# Reshaping a minibinder for a Bacteroidota response regulator

The target was a two-component response regulator from Bacteroidota, possibly a single domain of it: MKKILLVDDEPNIIMALEYTLRKNNYNIFIARDGEEAILLSEKLQPDLIILDIMMPKVDGYEVLEYLRQHETLKYTTQTIIISAKQKETDVQKALSLGAKEYIKKPFSMKKLLNTVTDLLTPNQ

The starting binder had 83 residues: SNLTVEELTEKARKELKKGDKKFVQDLLNKAKGDAKLPENVRMTYLAAAYQIVVENPDKISEETQKELDDLIEERLEELEAKQ

The site was a largely helical surface bearing target Pro11, Asn12, Met15, Ala16, Glu18 and Tyr19, beside a loop leading into Met109. The binder met it mainly through helices 3 and 4. All structures and binding effects described here were computed, not measured.

Each round made one or more swaps in the template, the best design so far, which at first was the starting binder.

## Round 1: L76A/Q83N

Binder Leu76, in helix 4, rested against target Ala16 and Tyr19, while the terminal Gln83 grazed target Phe107. The swaps brought a predicted loss, and the template stayed. The variant could not be placed reliably, perhaps because alanine left a hydrophobic gap.

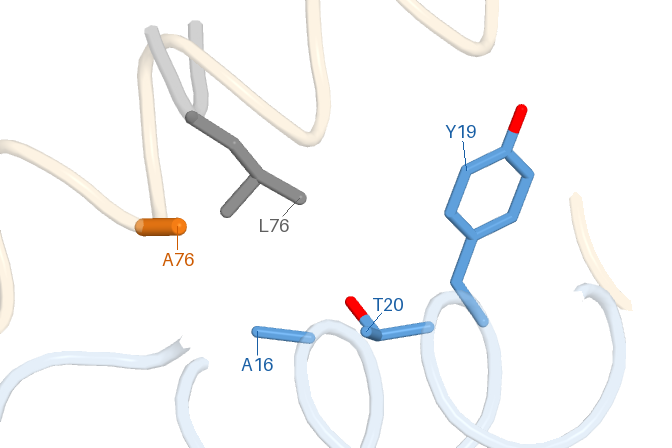
L76A beside target Ala16, Tyr19 and Thr20, with the old side chain gray, the new one orange and target residues blue. These views use one predicted model apiece and draw its polar contacts as dashes; the text follows the consensus of the predictions, so the two can differ.

## Round 2: A47Y/D69L

Ala47, in binder helix 3, brushed target Pro11 and Met15, and Asp69, in helix 4, lay against target Tyr19. This variant was expected to be a weaker binder. Its position was uncertain; tyrosine may have crowded the interface, or leucine may have suited a polar position poorly.

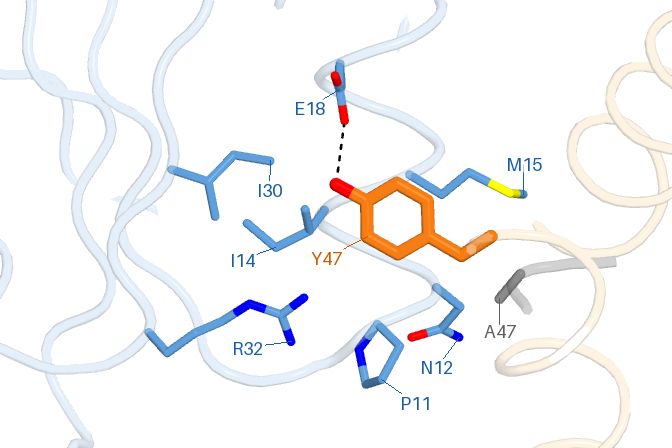
A47Y near target Pro11, Asn12, Met15 and Glu18.

## Round 3: Q51D/E73W/E80N

Binder Gln51, in helix 3, just reached target Arg32. In helix 4, Glu73 leaned on and hydrogen-bonded to target Tyr19, and Glu80 hydrogen-bonded to the target's Met109 backbone. A large predicted loss followed. No dependable pose emerged, possibly because both hydrogen-bonding glutamates were gone.

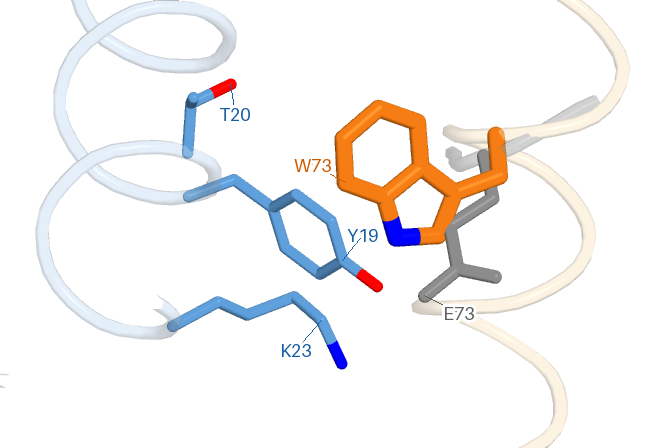
E73W laid onto the earlier design's pose, near target Tyr19, Thr20 and Lys23.

## Round 4: Y50F/Q51N

Binder Tyr50, in helix 3, covered target Met15, Glu18 and Tyr19 and hydrogen-bonded to the Tyr19 backbone; its neighbor Gln51 skimmed target Arg32. The result was a predicted loss. The binding geometry was unresolved. Phenylalanine lacks tyrosine's hydroxyl, a plausible cause, although Q51N could have contributed.

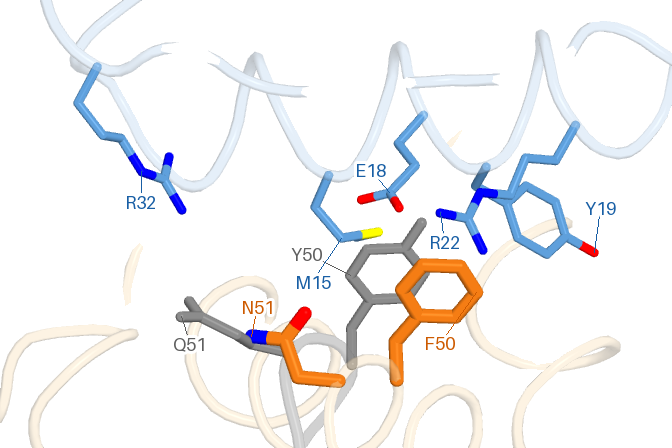
Y50F/Q51N with target Met15, Glu18, Tyr19 and Arg32.

## Round 5: E73M/E80R

Binder Glu73 and Glu80 held hydrogen bonds to target Tyr19 and the Met109 backbone, respectively. Replacing both was expected to give a much weaker binder. There was no trustworthy pose to inspect, but methionine and arginine probably could not stand in for carboxylates as hydrogen-bond acceptors.

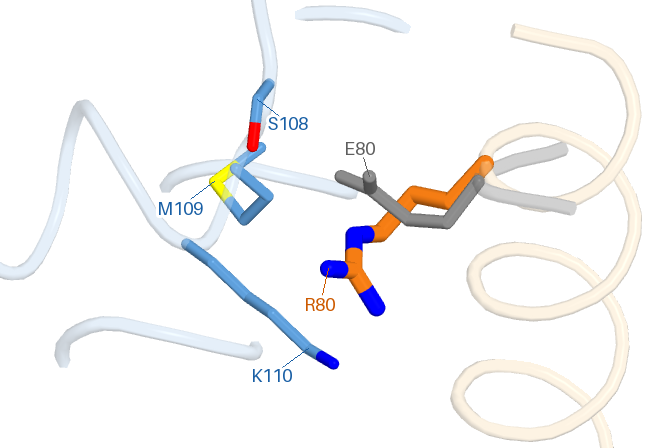
E80R laid onto the earlier design's pose, beside target Ser108, Met109 and Lys110.

## Round 6: M43Y/K82E

Met43, in binder helix 3, sat against target Asn12, whereas Lys82, in helix 4, had no lasting target contact. The pair produced a predicted gain and became the template. Tyr43 only brushed target Asn12, Glu82 found no steady partner, and binder Ala47 settled against target Pro11. That closer fit may have helped, but neither swap could be credited alone.

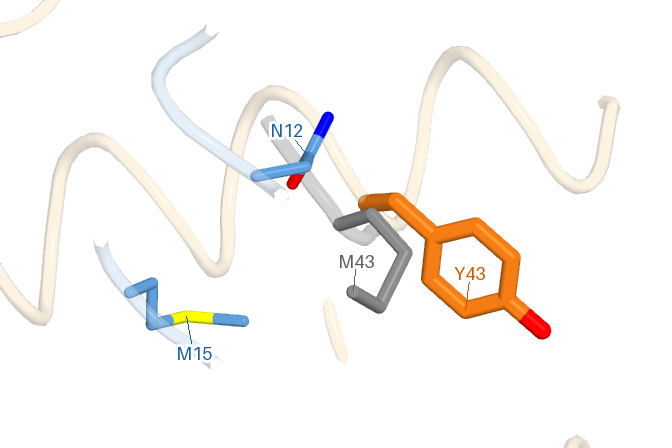
M43Y near target Asn12 and Met15.

## Round 7: V54L/E73W/Q83V

In the new template, binder Glu73 engaged target Tyr19 and also formed a salt bridge with target Lys23. Binder Val54, in helix 3, and Gln83 lightly touched target Glu18 and Pro106, respectively. The predicted loss was large. The variant had no clear placement, perhaps because tryptophan added bulk and removed the charge facing Lys23.

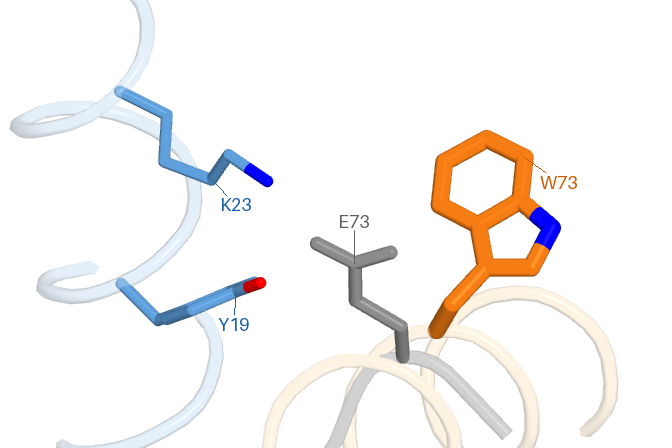
E73W beside target Tyr19 and Lys23.

## Round 8: E73D

This swap shortened binder Glu73, the partner of target Tyr19 and Lys23, by one methylene. The variant was expected to be a weaker binder. Asp73 kept the packing, hydrogen bond and salt bridge, so the contacts did not explain the result. Glutamate's longer reach may have allowed better geometry.

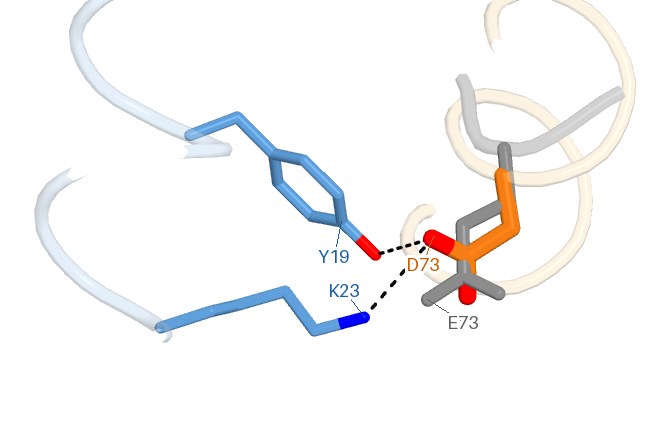
E73D with target Tyr19 and Lys23.

## Round 9: Y50R/V54K/E73D

Binder Tyr50 lay across target Met15 and Glu18, hydrogen-bonding to the latter, which binder Val54 also grazed. Binder Glu73 held target Tyr19 and Lys23. Together the swaps caused a large predicted loss. No reliable complex was modelled; losing the aromatic ring may have compounded the cost of E73D, despite the new positive charges near Glu18.

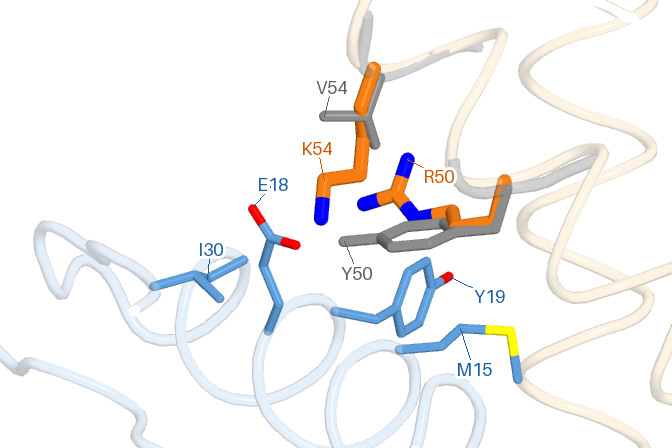
Y50R/V54K laid onto the earlier design's pose, near target Met15, Glu18 and Tyr19.

## Round 10: L46A/E73L/Q83I

Leu46, in binder helix 3, pressed against target Met15. Binder Glu73 engaged target Tyr19 and Lys23, and Gln83 skimmed target Pro106. A much weaker binder was expected from this combination. Its pose remained undetermined, with reduced hydrophobic packing and the missing carboxylate both plausible causes.

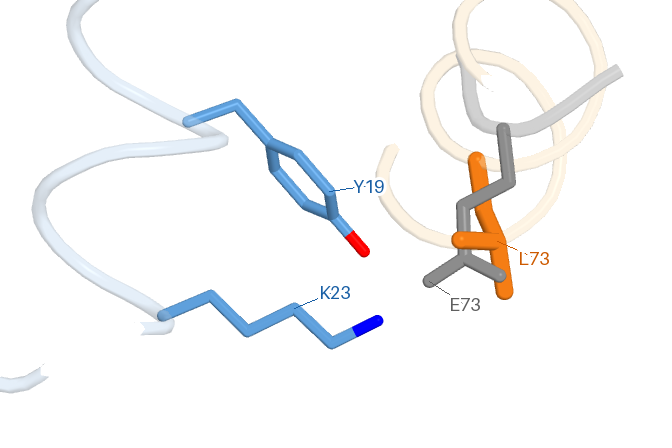
E73L near target Tyr19 and Lys23.

## Round 11: V5F/Y43S/Q83Y

Val5, in binder helix 1, rested on target Pro11, while binder Tyr43 and Gln83 made glancing contact with target Asn12 and Pro106, respectively. A predicted gain made this variant the template.

Phe5 stayed on target Pro11, and Ser43 brushed target Asn12. Tyr83 nestled among target Ile13, Ala16, Phe107 and Met109, with a hydrogen bond between its backbone and that of Phe107. Extra buried surface might have helped, but this round could not separate the swaps.

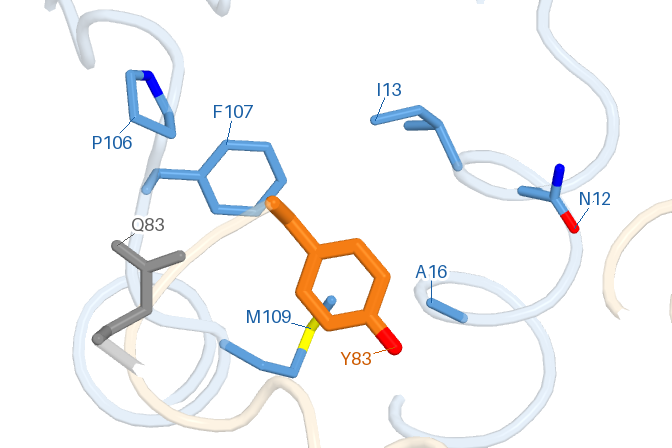
Q83Y, with the old binder laid onto the new pose, near target Ile13, Ala16, Phe107 and Met109.

## Round 12: Y83Q

Binder Tyr83, which contacted target Ile13, Ala16, Phe107 and Met109, reverted to glutamine. The predicted gain was large, and this design became the template. Gln83 lay against target Pro106 and Phe107.

The previous gain therefore seemed to come from V5F, Y43S or both, despite the tyrosine. The contacts did not explain glutamine's advantage: touching more of the target had not meant better predicted binding.

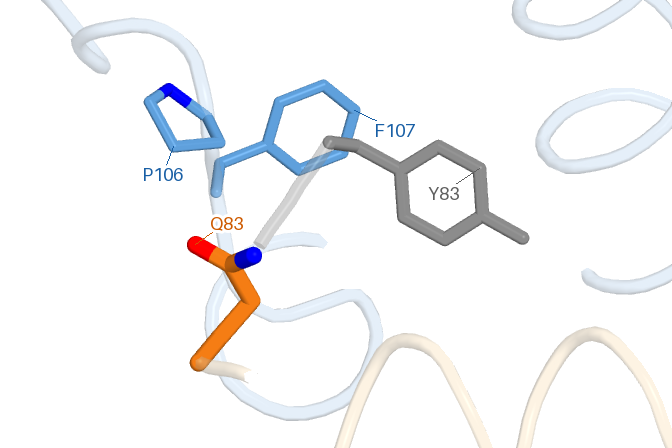
Y83Q, with the old binder laid onto the new pose, beside target Pro106 and Phe107.

## Round 13: A47P/Y50Q/E80I

Binder Ala47 sat against target Pro11 and Asn12. Binder Tyr50 covered target Met15, Glu18 and Tyr19, hydrogen-bonding to Glu18 and the Tyr19 backbone. Binder Glu80 lay along target Ser108 and Lys110, hydrogen-bonding to Ser108 and the Met109 backbone. The swaps led to a large predicted loss.

The pose shifted. Pro47 met target Pro11 and Met15, Gln50 hydrogen-bonded to target Glu18 and the Met15 backbone, and Ile80 leaned on target Met109. Binder Asp69 gained salt bridges to target Arg22 and Lys23, while binder Glu73 lost its own. The new contacts probably could not offset a missing ring, a missing carboxylate or proline's strain on the helix.

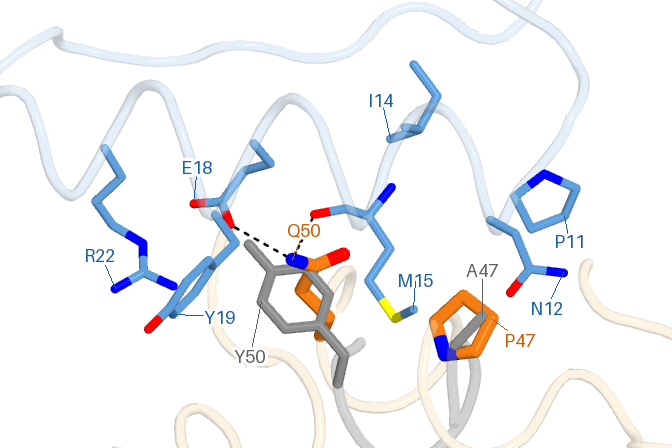
A47P/Y50Q near target Pro11, Asn12, Met15, Glu18 and Tyr19.

## Round 14: E80K

This swap reversed the charge of binder Glu80, which engaged target Ser108, Met109 and Lys110. The variant was expected to be a far weaker binder. Lys80 made no persistent target contact, and binder Gln83 lost its packing against target Pro106. Lysine cannot accept glutamate's hydrogen bonds and was probably repelled by Lys110.

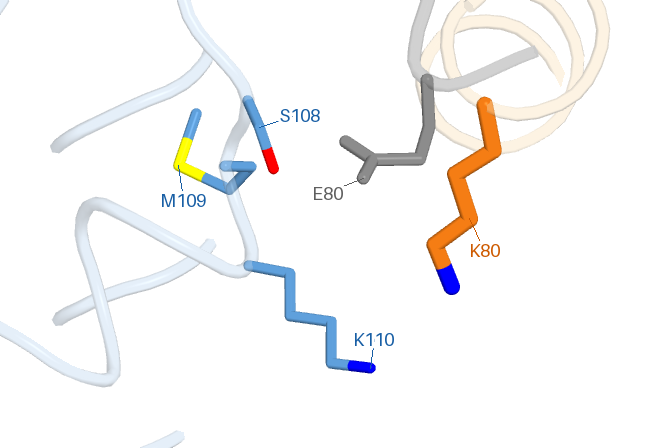
E80K beside target Ser108, Met109 and Lys110.

## Round 15: F5V/D34F

Binder Phe5 rested on target Pro11, and Asp34, in a binder loop, had no stable target contact. The outcome was a large predicted loss. Val5 still reached Pro11 and Phe34 found no steady partner, but binder Ala47 and Glu80 lost their packing against target Asn12 and Lys110, respectively. The ring at position 5 may have seated the binder better, though D34F could also have disturbed the loop.

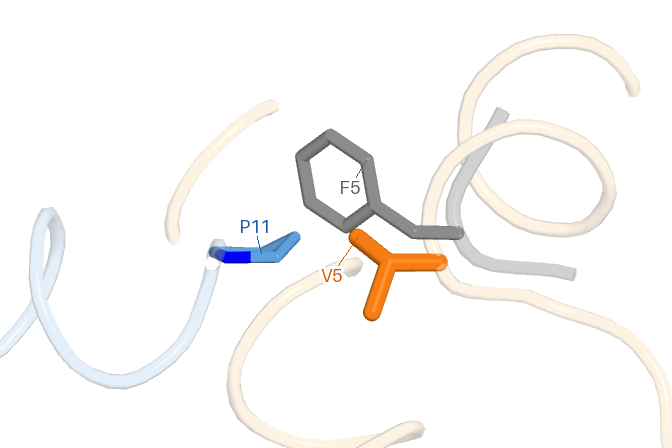
F5V next to target Pro11.

## Round 16: I72V

Ile72, in binder helix 4, lay against target Met15 and Tyr19. Trimming it by one carbon gave a large predicted loss. Val72 kept both partners, yet binder Glu80 lost its hydrogen bond to target Ser108 and its packing against Ser108 and Lys110. The smaller side chain may have let helix 4 settle differently, with effects two turns away.

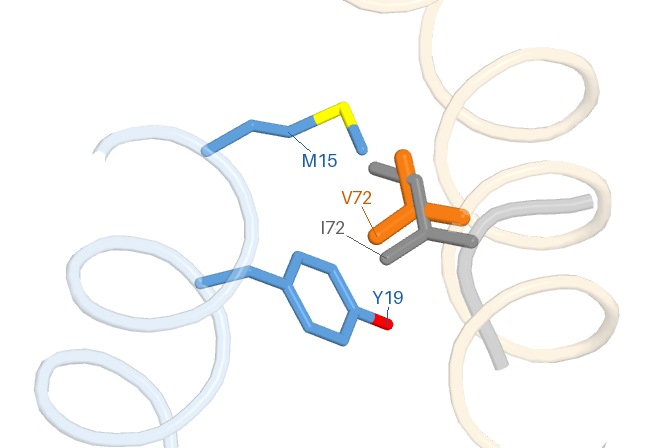
I72V with target Met15 and Tyr19.

## The final design and what the target wants

The best design came from round 12. It carried V5F/M43S/K82E relative to the start and was expected to be a much stronger binder, with a confidently predicted interface.

Its sequence was: SNLTFEELTEKARKELKKGDKKFVQDLLNKAKGDAKLPENVRSTYLAAAYQIVVENPDKISEETQKELDDLIEERLEELEAEQ

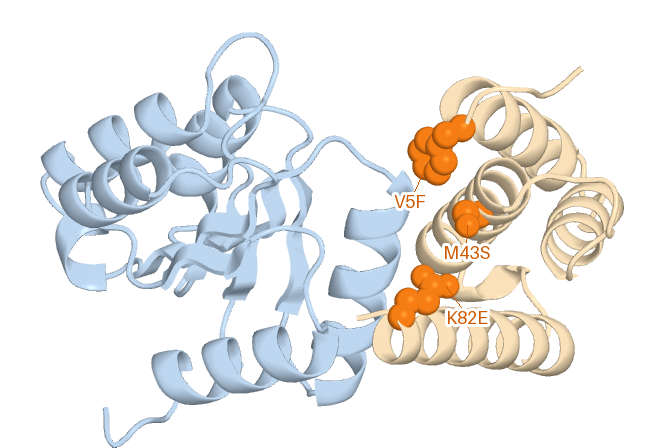
The whole final complex, with the target pale blue, the binder pale orange and the V5F/M43S/K82E side chains as orange spheres.

The predictions favored a hydrophobic center, with binder Leu46, Tyr50, Ile72 and Leu76 covering target Met15, Ala16 and Tyr19. Isoleucine outperformed valine at 72, and Tyr50 offered both a ring and hydrogen bonding, although it was never changed alone.

They also favored two binder glutamates: Glu73 for target Tyr19 and Lys23, where even aspartate fell short, and Glu80 for target Ser108, Lys110 and the Met109 backbone. At the edges, the best design placed Phe5, Ser43 and a small Ala47 near target Pro11 and Asn12, with their separate contributions unresolved. Glutamine was preferred to tyrosine at binder position 83, beside target Pro106 and Phe107.

The predictions argued against shrinking the central side chains, replacing either glutamate, and especially putting a positive charge at binder position 80.